# Reading a minibinder interface on a bleomycin resistance protein

The target is a bleomycin resistance protein from Ferrovibrio. The site spans several strands, their neighboring loops and a short helical stretch, and the binder is a helical minibinder of 94 residues.

Target sequence: MPAIAILPSANLDRTAAFYRRLGFDRQNRYPDYLVIVRDEFELHFADCSSAAPILLEPKNSMSACYFRCQDADKLHAEWQALGLPRFSAIEDRPWGLREFHFADPDGNLVRVGHQIG

Starting binder: SEKEMRKAVKRFAKGAAKALKEEGASQKAIKKIVKDYKKYVKRIRKYSPGGSHSNFVLLYIFAAAMRKVLPEDLFKRVVRRLAADVQSGKFNHH

Structure prediction before any mutation:
Amino acid sequence: MPAIAILPSANLDRTAAFYRRLGFDRQNRYPDYLVIVRDEFELHFADCSSAAPILLEPKNSMSACYFRCQDADKLHAEWQALGLPRFSAIEDRPWGLREFHFADPDGNLVRVGHQIG
Amino acid sequence: SEKEMRKAVKRFAKGAAKALKEEGASQKAIKKIVKDYKKYVKRIRKYSPGGSHSNFVLLYIFAAAMRKVLPEDLFKRVVRRLAADVQSGKFNHH
Repeated sequence: MPAIAILPSANLDRTAAFYRRLGFDRQNRYPDYLVIVRDEFELHFADCSSAAPILLEPKNSMSACYFRCQDADKLHAEWQALGLPRFSAIEDRPWGLREFHFADPDGNLVRVGHQIG
Repeated sequence: SEKEMRKAVKRFAKGAAKALKEEGASQKAIKKIVKDYKKYVKRIRKYSPGGSHSNFVLLYIFAAAMRKVLPEDLFKRVVRRLAADVQSGKFNHH
């Protein structure tokens, strides 16, 4: 049951620029909200700049999302030269997913994977 | 669902208003903050009609309303308290 992730951003313009490098070229920027889209991937961001120092403390960093794609190897190869924070190797998991992850500028963990089989 | 989202929005406002009162915010300030919070939620729902708002997202919206009204010390105390409450699951009841 797909739900659209709404992630925190302390700087919506910075977030927009970061994900544009990842091919999220379709973007709707509102005063306190951002919607970005690449193919079937859609992410939403809510402005947390009013309380960012408190809300982005390490113990409060619980925001993550998962993208199911058709070909995680293709995306991994495409993005590996961008210097993304915490960019991982791509691996097969015992539960049937081939996946990798990275962090965005606000520390949101983004997992990307495809179903094996 | 839209019904559960409306319940979550109301539940967060009730708990946050209680926290504001206990931390010493005036009733006039609380009424203004809750009114602005609800207005901001409605605006954001228009941008994302299918989006699901977690309690952290609701806290971000509520904090924006508080920032405009509260002095710095009170703002920080309430934000820290509400962040701890969200982390502990206080607002997750069904």

All structures and outcomes here are computed predictions, not measurements, and real binding may differ. Each mutant is built on and compared with the reference, meaning the best design so far.

## Helices 2 and 3 and the loop between them

Which way do Y40R and G51L together shift the binder's affinity? Upward; predicted affinity rises sharply. In the loop, G51 only grazes target I6, whereas L51 rests against target I4, I6 and H44, plausibly burying a largely nonpolar patch. In helix 2, Y40 has no lasting contact and R40 just reaches target D32. The leucine looks more influential, but neither substitution is tested alone. Both enter the reference.

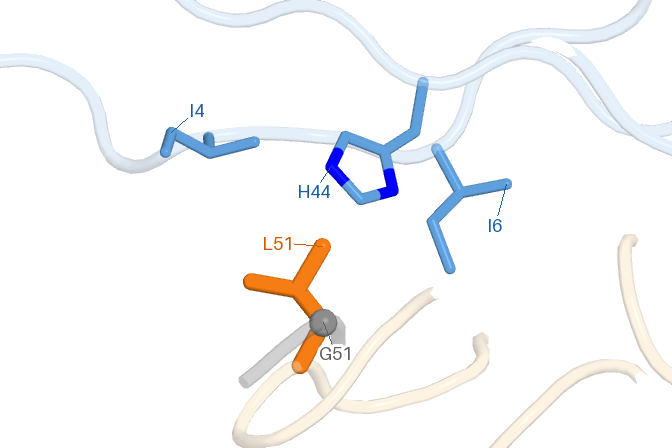
G51L beside target I4, I6 and H44, with the old side chain gray, the new one orange and target residues blue. The close-ups each come from a single predicted structure, whose polar contacts are dashed; the text follows the consensus of the predictions, so the two can differ.

Is the A64I and R67G mutant likely to gain or lose affinity? It is predicted to lose a great deal. In helix 3, A64 brushes target S50, while I64 meets target D47. Glycine removes the hydrogen bond from R67 to the backbone of target S50 and may loosen the helix. A new salt bridge from R40 to target D32 and contact between F56 and target M62 do not compensate.

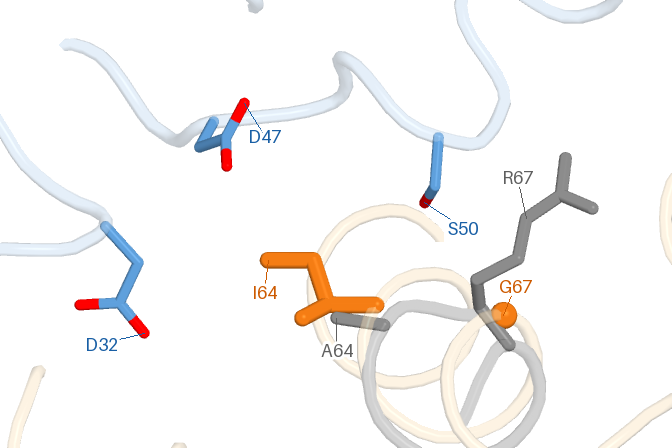
A64I and R67G with target D32, D47 and S50.

Say we engineer Y47L and A64L into the binder: gain, loss or no real change? A large predicted loss. In the reference, Y47 lies against target Y30 and Y33, and A64 sits at the edge of target S50. The mutant cannot be placed reliably on the target, so lost aromatic packing and crowding at position 64 are only possible explanations.

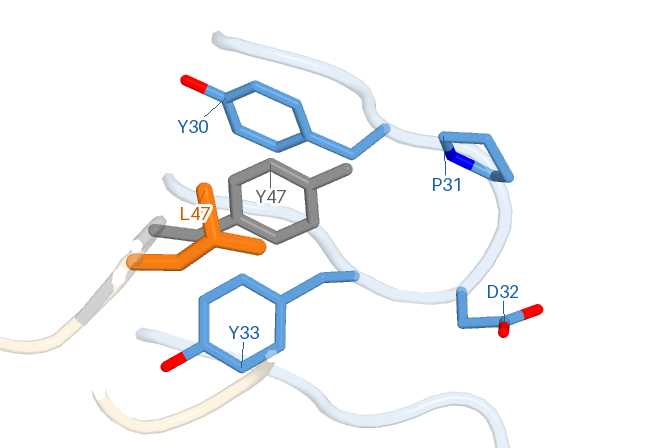
Y47L with target Y30, P31, D32 and Y33.

Do L51M and Y60K weaken or strengthen binding? They greatly weaken modelled binding, and no dependable complex emerges. In the reference, L51 covers target I4, I6 and H44, and Y60 in helix 3 covers target P8, C48 and L55. Burying a charged lysine among the latter is probably costly, though the methionine may contribute.

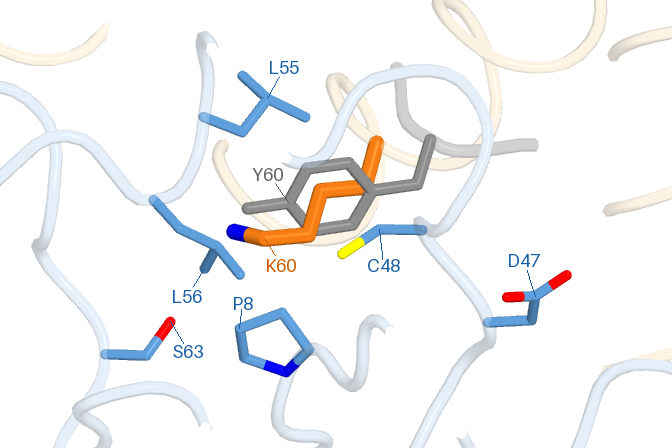
Y60K with target residues including P8, C48 and L55.

In which direction does Y60F move affinity? Downward; affinity is expected to drop. Phenylalanine touches the same target residues as tyrosine, P8, C48 and L55, so the contacts do not explain why removing the hydroxyl matters.

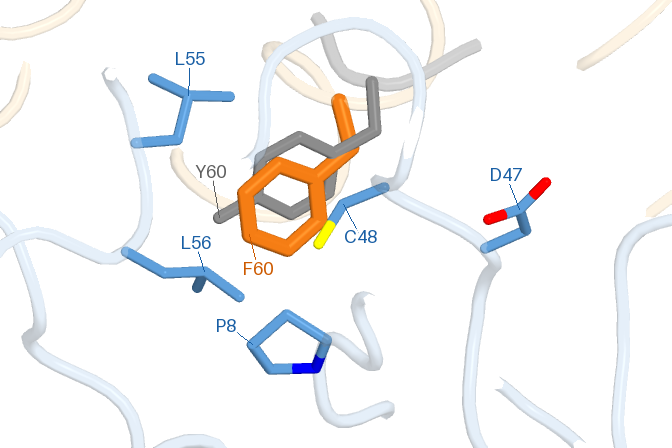
Y60F with target P8, D47, C48, L55 and L56.

Should the R43Y mutant gain or lose affinity? It is expected to lose heavily. R43 in helix 2 forms a salt bridge with target D32, which neutral tyrosine cannot reproduce. The mutant has no trustworthy bound arrangement, suggesting that this charge pair helps position the binder.

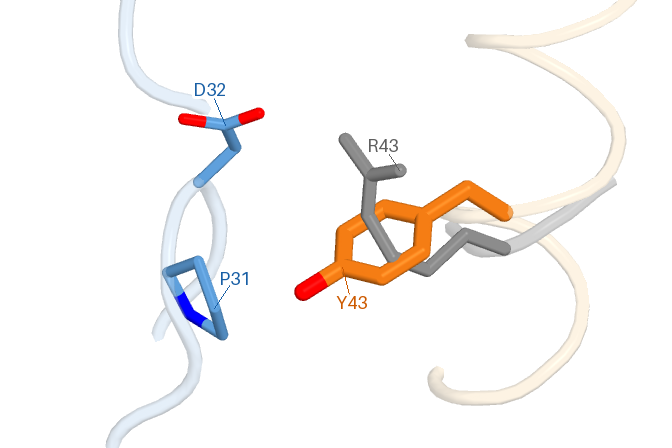
R43Y with target P31 and D32.

Suppose we introduce Y60I: gain, loss or no real change? A large computed gain. Isoleucine keeps target P8 and C48 and exchanges target L55 for A46. Binder F56 now settles against target P8 and L55, and R67 against target S50. A compact, branched side chain seems to fit here better than a ring, letting its neighbors close in. Y60I joins the reference.

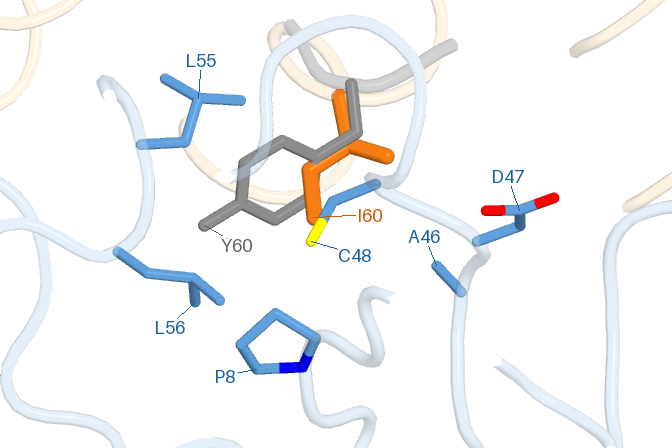
Y60I with target residues including P8, A46, C48 and L55.

## Position 60 and the flanking helices

Does combining I60W with R80V weaken or strengthen binding? It weakens predicted binding severely. Tryptophan keeps the isoleucine's partners and adds target L7 and L55, but binder F56 loses target P8 and L55, perhaps displaced by the large ring. In helix 4, V80 scarcely reaches target I54, on which R80 rests, although Q87 picks up target M62. Either substitution could be responsible.

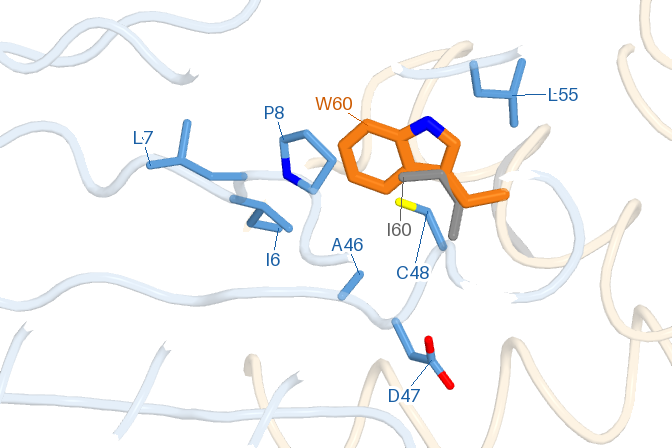
I60W with target residues including L7, P8, A46, C48 and L55.

Where do R43H and I60W send affinity? Far downward in the prediction, which yields no convincing complex. Histidine is shorter than arginine and mostly neutral, so it probably cannot maintain the salt bridge to target D32. Tryptophan may also crowd the space that I60 fills beside target P8, A46 and C48.

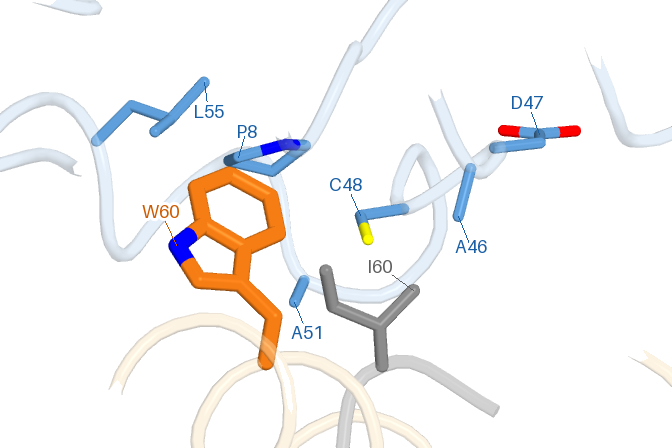
I60W with target residues including P8, A46, C48 and A51.

## Around target I4 and S50

Is a mutant carrying L51E and A64G likely to gain or lose affinity? It is predicted to lose. E51 touches target I4 and hydrogen bonds to its backbone, but gives up the leucine's packing with target I6 and H44. G64, like alanine, only skims target S50. Reduced nonpolar burial, a more flexible helix 3, or both could account for the drop.

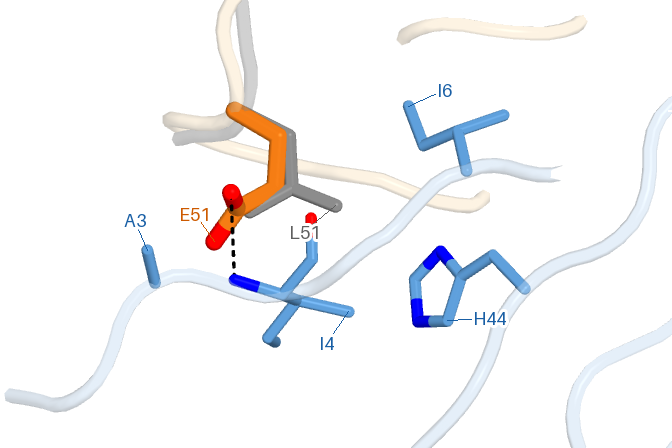
L51E with target A3, I4, I6 and H44.

Say we put R67K into the binder: gain, loss or no real change? No real change is predicted. Lysine still leans on target S50 without the arginine's hydrogen bond to its backbone, and binder F75 gains contact with that serine. The hydrogen bond appears dispensable when packing remains. The reference keeps R67.

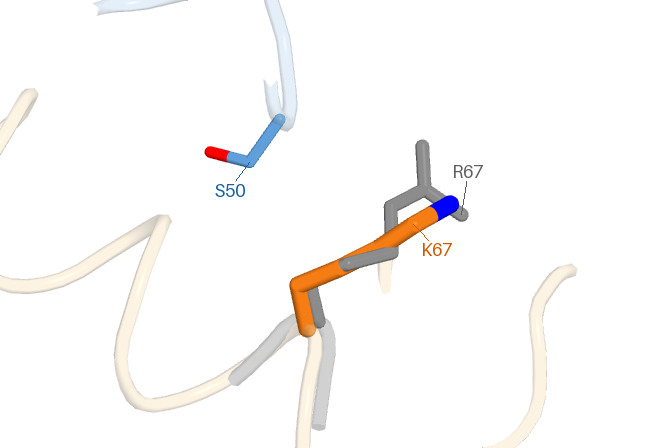
R67K with target S50.

## The target's strands and the binder's helix 4

Do S48L and V57W weaken or strengthen binding? They markedly weaken it in the model. In helix 2, L48 keeps the serine's contact with target Y33 and adds target V35. In helix 3, W57 meets target I6 as valine does. However, Y47 loses target Y33, and L51 moves from target I4 and H44 to Y33. The added bulk seems to unseat the binder.

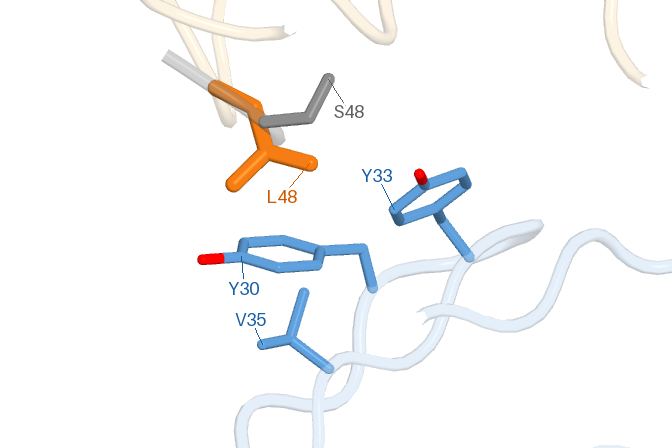
S48L with target Y30, Y33 and V35, the old binder laid onto the new pose.

Which way does affinity go with S48L and K76M? Steeply downward, by prediction. L48 again adds target V35 to Y33, and M76 in helix 4 lies on target I54 just as lysine does. These contacts do not explain the loss. S48L is shared with the previous mutant, which makes it a suspect without isolating it.

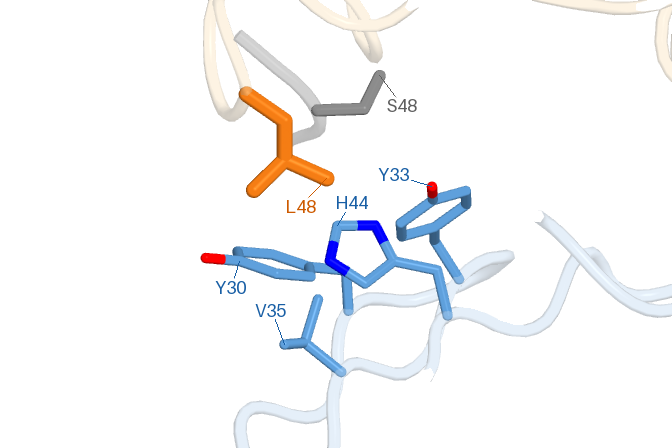
S48L with target Y30, Y33, V35 and H44.

Does the F75N and Q87L mutant stand to gain or lose affinity? It is expected to lose. Both substitutions lie in helix 4. F75 covers target A51, while the smaller, polar N75 only grazes target S50. L87 still touches target N60 and adds target M62, but lacks the glutamine's hydrogen bond to the N60 backbone. Binder F56 and A83 also lose target S61 and N60, respectively, so the cost may be spread over several contacts.

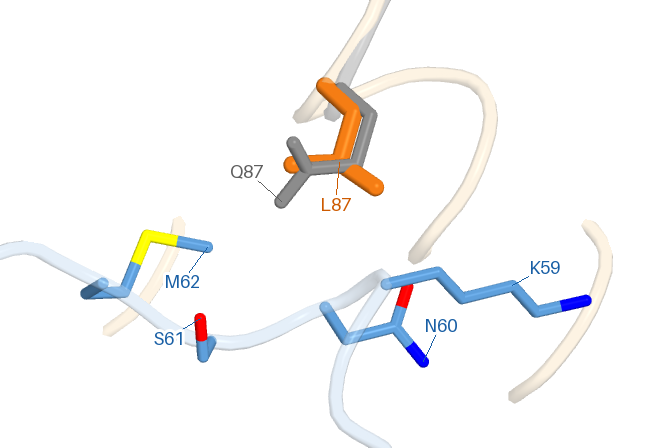
Q87L with target K59, N60, S61 and M62.

## The binder's loop and helix 3

Suppose we make P49G and H53L: gain, loss or no real change? A predicted gain. Neither proline nor glycine at loop position 49 holds a contact, and L53 touches target I6 more lightly than histidine does. The contacts offer no explanation, although the loop may be less strained. Both substitutions pass into the reference.

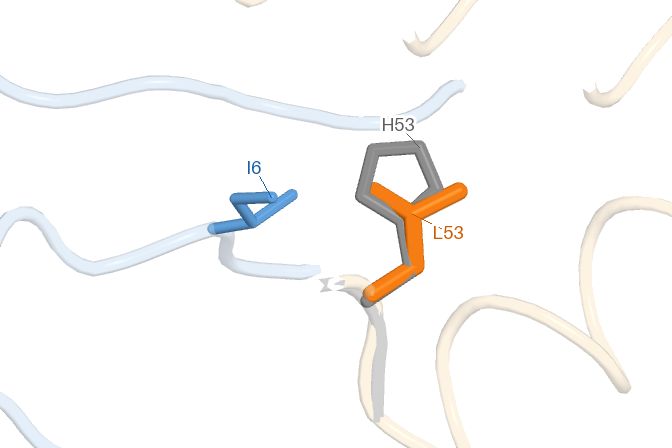
H53L with target I6.

Do L59P and R67K weaken or strengthen binding? They weaken computed binding drastically. P59 loses the leucine's hold on target L55, and F56 leaves target P8, L55 and S61, though I60 now reaches target L55. K67 again touches target S50 without the hydrogen bond. Because R67K alone changes little in an earlier reference, the likelier cause is proline distorting helix 3.

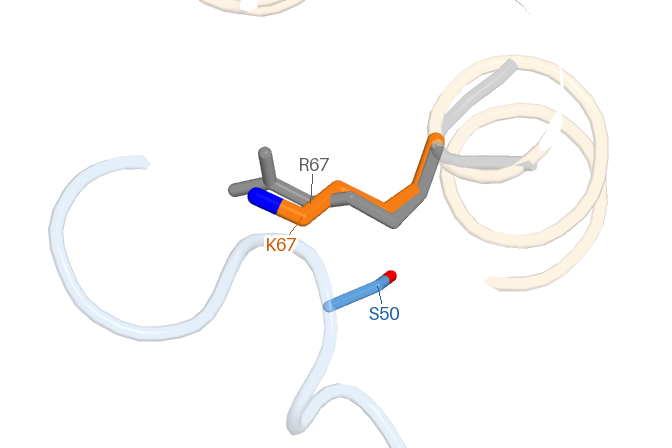
R67K beside target S50.

## The whole interface

The best design carries Y40R, P49G, G51L, H53L and Y60I. Its interface is modelled with confidence, and it is predicted to bind far better than the start.

Final binder: SEKEMRKAVKRFAKGAAKALKEEGASQKAIKKIVKDYKKRVKRIRKYSGGLSLSNFVLLIIFAAAMRKVLPEDLFKRVVRRLAADVQSGKFNHH

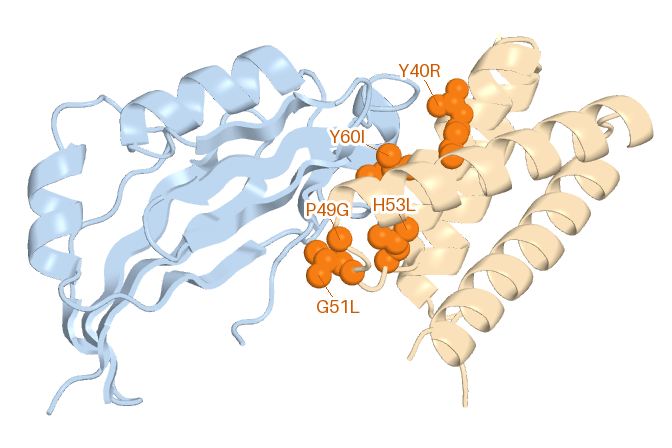
The final complex, with the target pale blue, the binder pale orange and side chains that differ from the start as orange spheres.

The predictions favor a nonpolar center in helix 3. Isoleucine at 60 against target P8, A46 and C48 is the best-supported choice, with F56 and L59 covering target L55 and V57 on target I6. In the loop, they favor leucine at 51 over target I4, I6 and H44, along with G49 and L53, though each of these is tested only in a pair.

Helix 2 does best with arginine at 43 opposite target D32, and apparently with an aromatic residue at 47 and a small one at 48 beside target Y33. Arginine or lysine serves at 67 against target S50. In helix 4, the favored design keeps F75 on target A51, K76, V79 and R80 around target I54, and Q87 hydrogen bonded to the backbone of target N60.

The predictions argue against losing the positive charge at 43, aromatic rings at 60 and proline at 59. More tentatively, since the evidence comes from paired substitutions, they disfavor charge at 51 or 60 and extra bulk at 48, 57 or 64.